A nanobody against a Streptomyces helix-turn-helix regulator

The surface this nanobody covers is made of two helical stretches, the acidic loop between them and part of the amino-terminal tail. It belongs to a helix-turn-helix transcriptional regulator from Streptomyces, possibly a single domain of that protein. All structures and binding outcomes here are computed, and none comes from an experiment.

Target sequence: MPPVRTSNNRTLRDIAGEAREVIERGVEDPDISPVLIARTLGISVRTLHRSFSTTGESVMALVRRRRLQKAHEDLVQSGDIAKVSEIAARWLFSDASHFIRNFKSIYGATPAAYLRSLKNTRDS

Starting nanobody: EVQLVESGGGVVQPGGSLRLSCVASRITVSTVIMAWYRQTPGNQRDWLATIFTTGNTIYADSVKGRFTVSRDNAKNTVYLQMNSLRPEDTALYYCRDLRYNYWGQGTLVTVSS

Predicted structure:
């Protein structure tokens, strides 16, 4: 008879998937951290980091990337560059400069330039 | 100082339902991430469900579709609704505050015919 599996018998791939779901559902929460995610899943922080070792992206890099994606959605939906500081704060970037640098790194332009390019495309 | 008190456990037949309560004092449940765990004899505590400050929820695969976590901010209480209970759900159930790391004392659920 095969032994009864407990939740502690999860593979590293299983753990990475669970962590991604925690991040997806909790991305707006300021308390999200490797410690909190590991606590949620009942694992050590070391095991959490190991589950991400082959993904090319650390746990907190994923959190930041998902927050940046949410901020991008908010920016596009508002269409209003005056909202940049508010959006940065909502998605827990430490200041607008940090947000602008991360946004530019991913989307190829500052938030202001990005919005102008969208408006020009739509208007043309 | 912070207290989490679980209640609502008991004996139920397979297929039955129970609702567990976790009443908090000296923290406001809407301002922290709250979670439910269970422990079977001889095993570590297993995570079951989490409710985020936003109200978003997430579940372990073993209980997805059967268990629902919710919150009543006026009563400063978090609930775990457990449906379609199975003998393997027999355990001591705990709530936990994930920000300050407080645990309740647990409430026992026994599922047996």
């Amino acid at each position: 008879m095969p032994p009864v599996r407990t939740s502690n018998n999860r593979t590293l791939r299983d753990i990475a998937g669970e962590a991604r779901e925690v991040i997806e559902r909790g991305v707006e929460d300021p308390d999200i951290s490797p410690v909190l995610i590991a606590r949620t899943l009942g694992i050590s922080v070391r095991t959490l980091h190991r589950s991400f070792s082959t993904t090319g992206e650390s746990v907190m890099a994923l959190v930041r990337r998902r927050r940046l994606q949410k901020a991008h959605e908010d920016l596009v939906q508002s269409g209003d560059i005056a909202k940049v500081s508010e959006i940065a704060a909502r998605w827990l970037f430490s200041d607008a400069s940090h947000f602008i640098r991360n946004f530019k790194s991913i989307y190829g332009a500052t938030p202001a330039a990005y919005l102008r390019s969208l408006k020009n495309t739509r208007d043309s | 100082e912070v207290q989490l008190v679980e209640s609502g456990g008991g004996v139920v037949q397979p297929g039955g339902s129970l609702r567990l309560s976790c009443v908090a004092s000296r923290i406001t449940v809407s301002t922290v991430i709250m979670a439910w765990y269970r422990q079977t004899p001889g095993n570590q505590r297993d995570w079951l469900a989490t409710i985020f400050t936003t109200g978003n929820t997430i579940y372990a695969d073993s209980v997805k579709g059967r268990f629902t976590v919710s919150r009543d901010n006026a009563k400063n209480t978090v609930y775990l609704q457990m449906n379609s209970l199975r003998p393997e759900d027999t355990a001591l159930y705990y709530c936990r505050d994930l920000r300050y790391n407080y645990w309740g004392q647990g409430t026992l659920v026994t599922v047996s015919s």

Numbering runs sequentially along each chain and follows no antibody scheme. Every substitution is in the binder, and each design is made from and compared with the parent, meaning the best design so far.

The first design changes Phe52 to Leu and Ile58 to Leu, both in CDR2. Per the model, binding moves downward relative to the parent. Phe52 lies against target Val22, Arg25 and Gly26, with Ile58 alongside on target Glu21, Val22 and Arg25. The variant has no reliable pose, so its contacts are unknown. Leucine may cover this helix less well than a flat ring does, but the two substitutions are not separated.

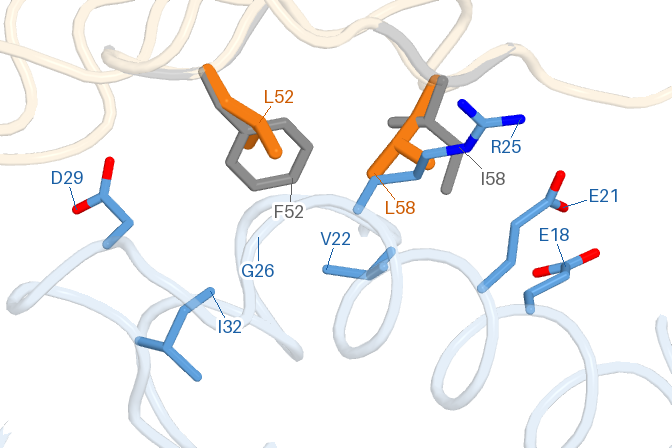
Phe52 to Leu and Ile58 to Leu, laid onto the parent's pose near target Glu21, Val22, Arg25 and Gly26, with old side chains gray, new ones orange and target residues blue. Only one of the repeated predictions is pictured each time, with dashes for its possible hydrogen bonds; only those that persist from model to model count as bonds in the text.

With Arg99 to Lys in CDR3, predicted affinity comes out ahead of the parent. Both side chains pack against target Asp31 and form a salt bridge with it, so a positive charge stays opposite the acidic loop. The unchanged contacts do not explain the gain. This design becomes the parent.

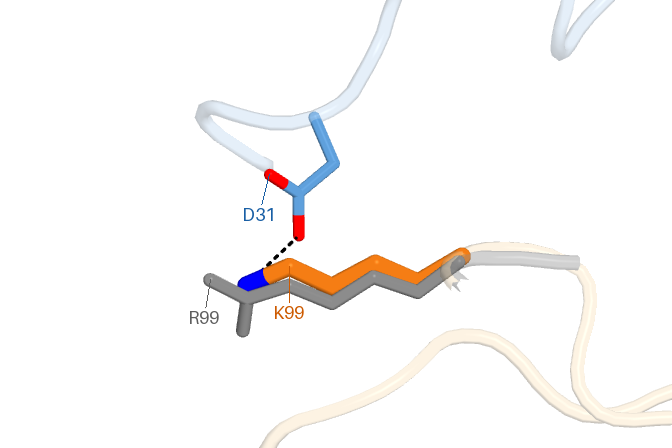
Arg99 to Lys beside target Asp31.

Ile58 to Lys with Arg96 to Tyr, spanning CDR2 and CDR3, greatly weakens modelled binding. No dependable pose emerges. Lysine brings a charge to a spot that touches target Val22 and Arg25 as well as Glu21. Tyrosine removes the like-charge pairing of Arg96 with target Arg39, but also replaces a side chain that packs there. Either could be responsible.

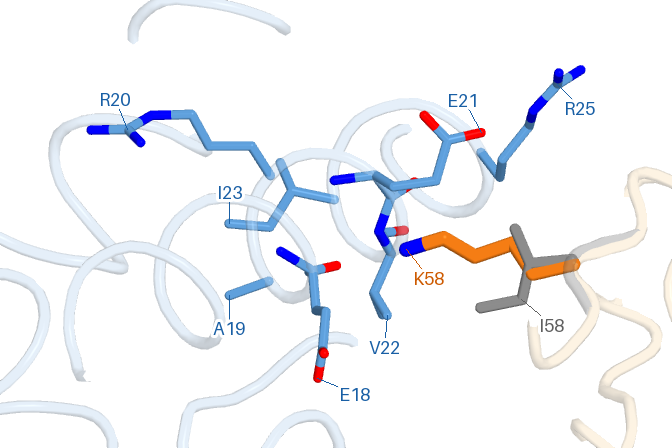
Ile58 to Lys, laid onto the parent's pose near target Glu21, Val22 and Arg25.

Combining Ile58 to Lys, Leu98 to Pro and Lys99 to Ser is likely a large setback for predicted binding. The model cannot place this variant with confidence. In the parent, Leu98 packs on target Leu36, Arg39 and Thr40, and its backbone hydrogen bonds to that arginine. Proline restricts the backbone and has no amide hydrogen, serine cannot keep the salt bridge to target Asp31, and position 58 is again charged.

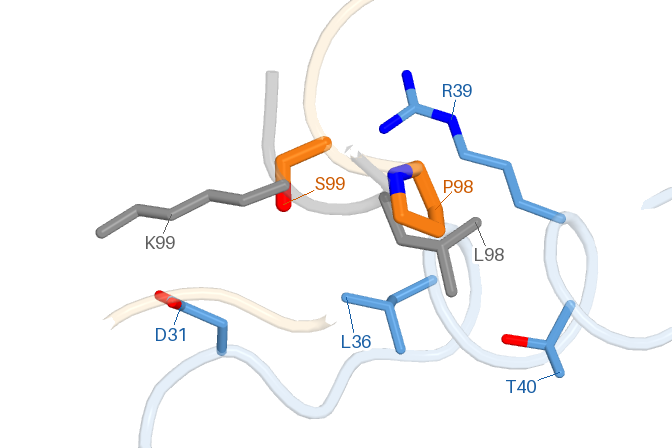
Leu98 to Pro and Lys99 to Ser, laid onto the parent's pose near target Asp31, Leu36, Arg39 and Thr40.

After Asn56 to Asp, Thr57 to Tyr and Leu98 to Asp, computed binding moves far downward. Asp56 trades a hydrogen bond to the backbone of target Arg25 for packing and a salt bridge with that residue, which position 57 only grazes before and after. Asp98 forms a salt bridge with target Arg39 and still touches Leu36, but loses the backbone hydrogen bond and the packing on Arg39 and Thr40. The pose shifts, and binder Tyr37 and Asn101 also lose contact with target Arg39. The new charge pairs apparently do not repay what is disturbed.

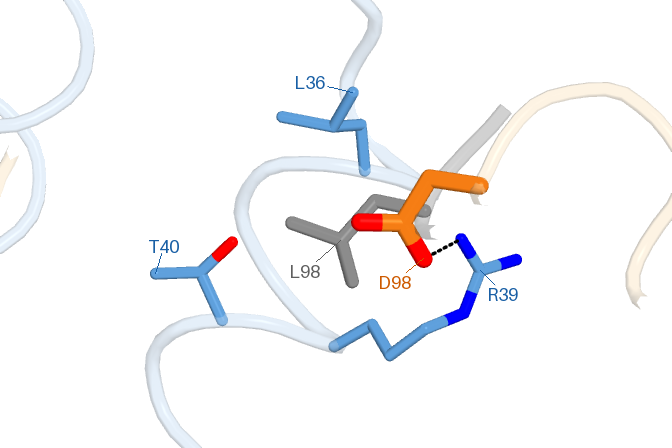
Leu98 to Asp near target Leu36, Arg39 and Thr40.

The variant with Ile58 to Phe and Leu98 to Asn comes out far behind the parent in predicted affinity. Its pose is uncertain. A ring may be too bulky where isoleucine meets target Glu21, Val22 and Arg25, and a polar amide may be a poor partner for target Leu36.

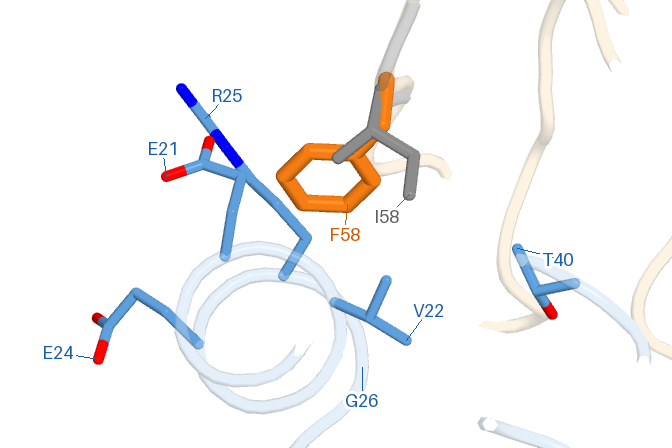
Ile58 to Phe, laid onto the parent's pose near target Glu21, Val22 and Arg25.

Thr54 to Ser in CDR2, together with Leu98 to Gly in CDR3, sharply weakens predicted binding. No trustworthy pose is found. Serine removes a methyl group from a residue resting on target Glu28, while glycine removes the whole side chain lying on target Leu36, Arg39 and Thr40. The latter seems the greater loss, though it is not tested alone.

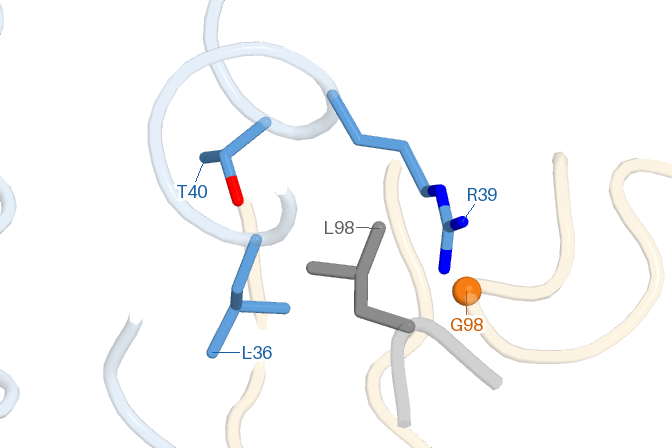
Leu98 to Gly near target Leu36, Arg39 and Thr40.

Thr53 to Leu, on its own in CDR2, is likely a major setback in the model. Thr53 packs on target Asp29 and hydrogen bonds to it through both backbone and side chain. Leucine is larger and has no hydroxyl to offer the aspartate, which plausibly explains why the variant finds no settled pose.

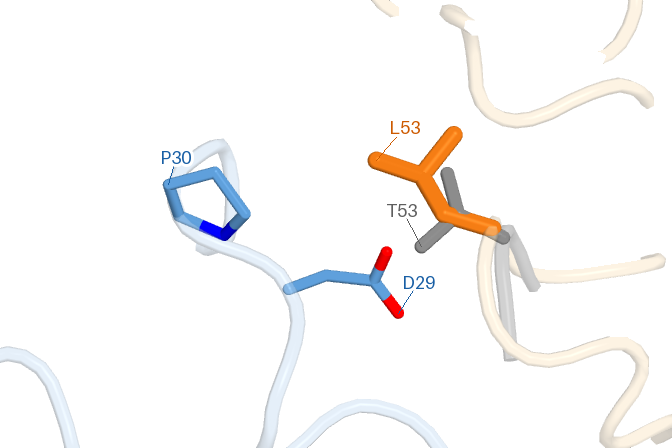
Thr53 to Leu beside target Asp29 and Pro30.

Per the model, binding falls steeply after Ile33 to Val in CDR1 and Asn101 to Gln in CDR3. Ile33 packs on target Asp29 and Leu36, and Asn101 on target Arg39. One side chain loses a carbon and the other gains one, yet no reliable pose remains. The parent's contacts do not account for so large an effect.

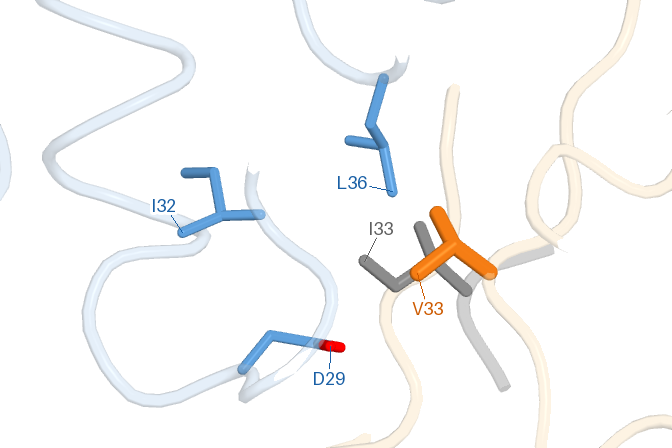
Ile33 to Val near target Asp29, Ile32 and Leu36.

With Ile33 to His, Phe52 to Arg and Lys99 to Tyr, expected affinity comes out far behind. The binder's placement is unresolved. Histidine puts a polar ring by target Leu36, arginine brings a like charge toward target Arg25 where phenylalanine packed, and tyrosine gives up the salt bridge with target Asp31. Any of these could contribute.

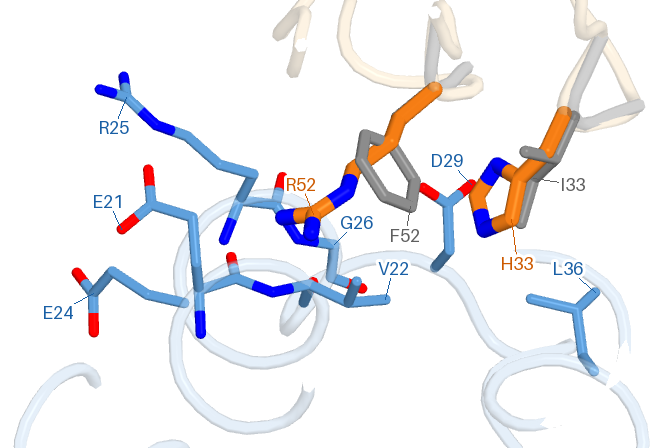
Ile33 to His and Phe52 to Arg, laid onto the parent's pose near target Arg25, Gly26, Asp29 and Leu36.

Ile33 to Thr, a lone CDR1 substitution, leaves predicted binding about as it is. Threonine still packs on target Leu36 and exchanges packing on target Asp29 for a hydrogen bond, while binder Leu98 loses its contact with target Leu36. The polar gain may offset the lost packing. The parent keeps Ile33.

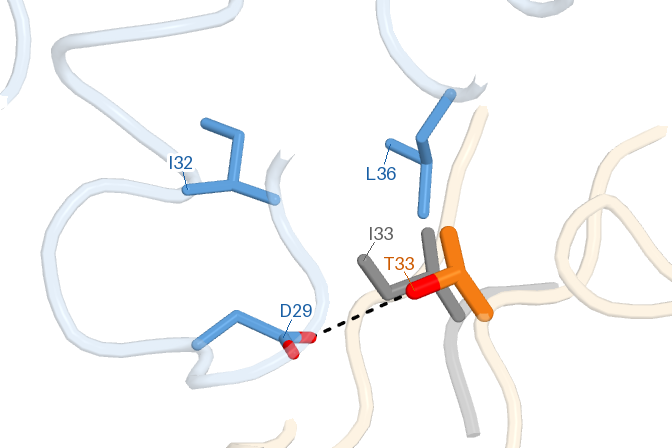
Ile33 to Thr near target Asp29, Ile32 and Leu36.

The set of Thr31 to Lys, Ile58 to Leu and Asn101 to Asp is likely an improvement in modelled binding. Binder position 31, in CDR1, only brushes target Asp31 either way, and Leu58 keeps the contacts of isoleucine. Asp101 keeps its packing on target Arg39 and adds a salt bridge, although binder Tyr37 loses its hydrogen bond to that arginine's backbone. The salt bridge is a plausible cause, but it is not isolated. The tolerance of Leu58 here also casts suspicion on Leu52 in the first design. All three substitutions carry into the new parent.

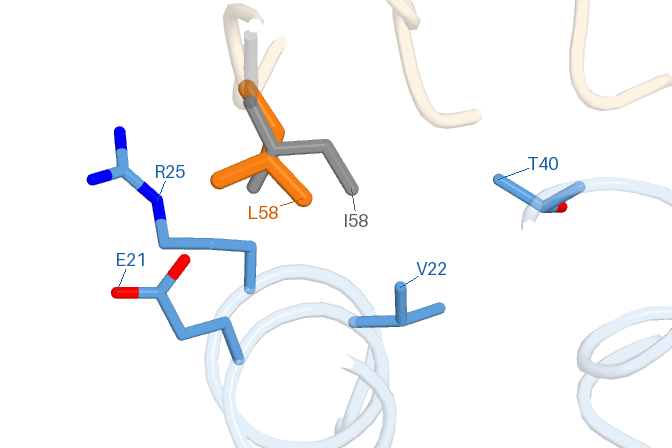
Ile58 to Leu near target Glu21, Val22, Arg25 and Thr40.

Following Phe52 to Val and Leu58 to Arg, computed binding moves far downward. The model offers no credible pose. Valine probably cannot span target Val22, Arg25 and Gly26 as the ring does, and arginine at 58 brings a positive charge close to target Arg25, even with Glu21 nearby.

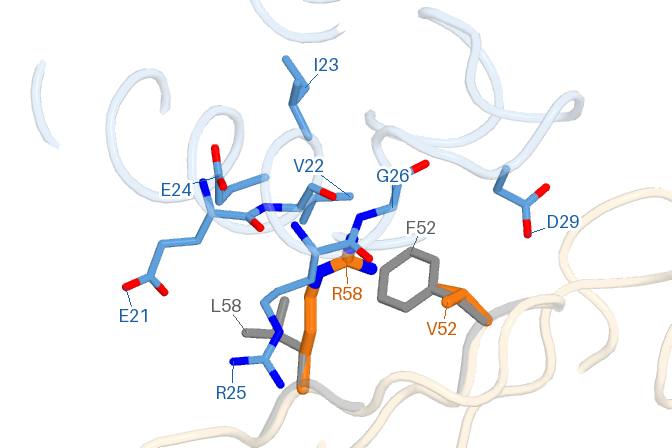
Leu58 to Arg and Phe52 to Val, laid onto the parent's pose near target Glu21, Val22, Arg25 and Gly26.

The variant with Lys31 to Ser and Leu58 to Val comes out ahead in predicted affinity. Binder position 31 remains at the fringe, and Val58 still packs on target Glu21, Val22 and Arg25. Elsewhere, binder Trp47 picks up packing on target Leu41, and Phe52 on target Asp29. A smaller residue at 58 may let these aromatic neighbours settle closer, though the serine could also contribute. This design becomes the parent.

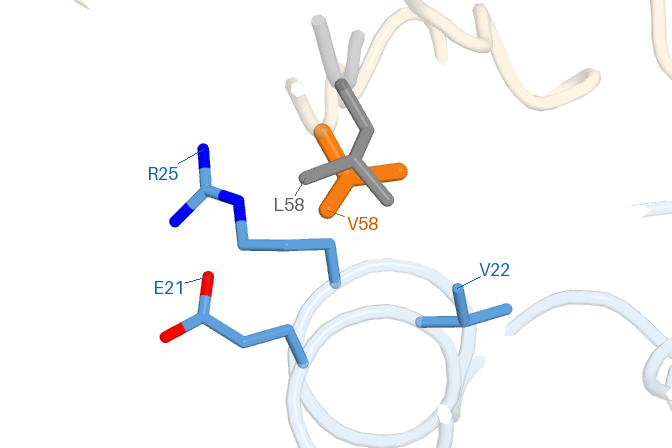
Leu58 to Val near target Glu21, Val22 and Arg25.

Phe52 to Ser, Arg96 to Gly and Leu98 to Ile, across CDR2 and CDR3, greatly weaken modelled binding. The pose is indeterminate. Serine removes a ring that now reaches target Val22, Arg25, Gly26, Asp29 and Ile32. Glycine removes a side chain that packs on target Arg39 and hydrogen bonds to its backbone, and isoleucine moves the branch point of the side chain on target Leu36. Lost contact surface is a reasonable explanation.

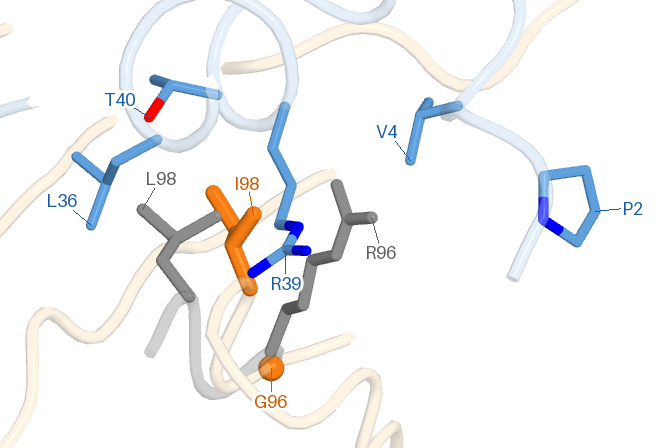
Leu98 to Ile and Arg96 to Gly, laid onto the parent's pose near target Leu36, Arg39 and Thr40.

Thr57 to Val with Asp101 to Ile is likely a large setback for predicted binding. No convincing pose results. Thr57 bonds to target Arg25 through its backbone, which valine could in principle still do, whereas isoleucine cannot form the salt bridge with target Arg39. That points tentatively to position 101.

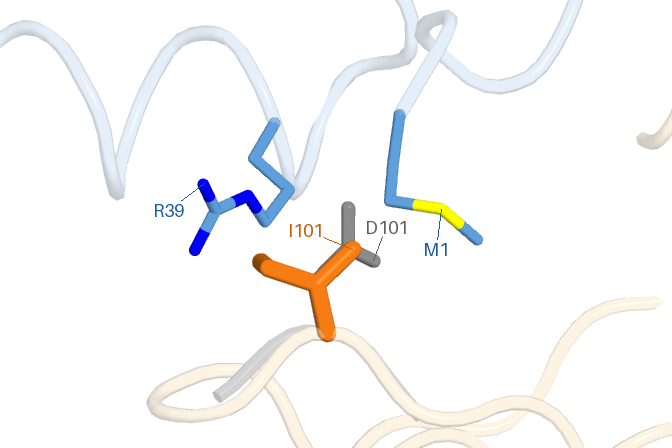
Asp101 to Ile, laid onto the parent's pose near target Met1 and Arg39.

Per the model, binding drops far below the parent after Asn56 to Tyr, Lys99 to Arg and Asp101 to Asn. The variant cannot be placed reliably. Arg99 could still pair with target Asp31, but Asn101 forfeits the salt bridge with target Arg39. Both residues belong to the starting design, which does have a pose, so suspicion also falls on the bulky tyrosine replacing an asparagine bonded to the backbone of target Arg25.

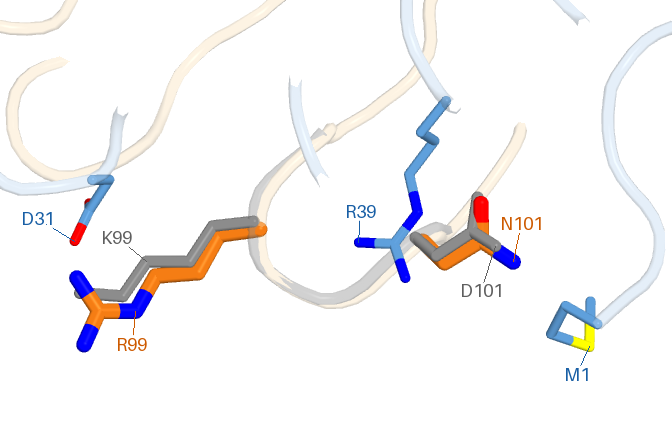
Asp101 to Asn and Lys99 to Arg, laid onto the parent's pose near target Met1, Asp31 and Arg39.

With Ile33 to Ala, Leu98 to Ile and Asp101 to Ser, predicted affinity comes out far behind. Again the pose is in doubt. Both Ile33 and Leu98 pack on target Leu36, so shortening one and reshaping the other may uncover it, while serine drops the charge facing target Arg39.

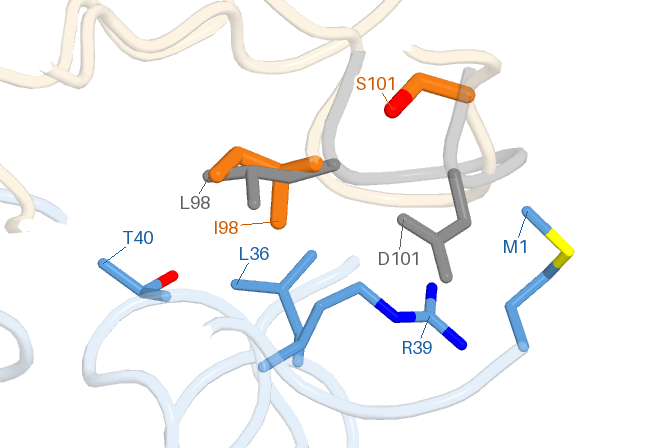
Leu98 to Ile and Asp101 to Ser, laid onto the parent's pose near target Leu36, Arg39 and Thr40.

The best design overall differs from the start by Thr31 to Ser, Ile58 to Val, Arg99 to Lys and Asn101 to Asp. It is predicted to bind far better than the start, with a confidently modelled interface.

Final nanobody: EVQLVESGGGVVQPGGSLRLSCVASRITVSSVIMAWYRQTPGNQRDWLATIFTTGNTVYADSVKGRFTVSRDNAKNTVYLQMNSLRPEDTALYYCRDLKYDYWGQGTLVTVSS

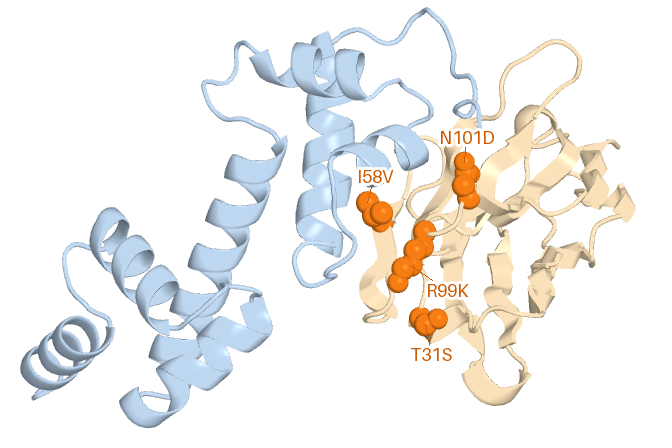
The whole final complex, with the target pale blue, the binder pale orange and the side chains that differ from the start as orange spheres.

Against the target helix bearing Val22 and Arg25, the predictions favor an aromatic Phe52 and a modest aliphatic residue at 58, with valine in the best design. Along the acidic loop, they favor the small hydroxyl side chain of Thr53 at target Asp29 and a positive residue at 99, preferably lysine, at target Asp31. On the helix bearing target Leu36 and Arg39, they favor isoleucine or threonine at 33, leucine at 98 and aspartate at 101, with Arg96 retained despite its like charge. The framework also contributes, with binder Trp47 on target Val22, Thr40 and Leu41, and binder Tyr37, Gln44, Arg45 and Trp103 along the target's tail, though none of these is varied.

The predictions disfavor leucine at 53, any tested replacement of Phe52 or Leu98, charge or a ring at 58, and trading established packing for extra salt bridges. Only the first of these rests on a single substitution, and the others are inferred from designs that change several positions together.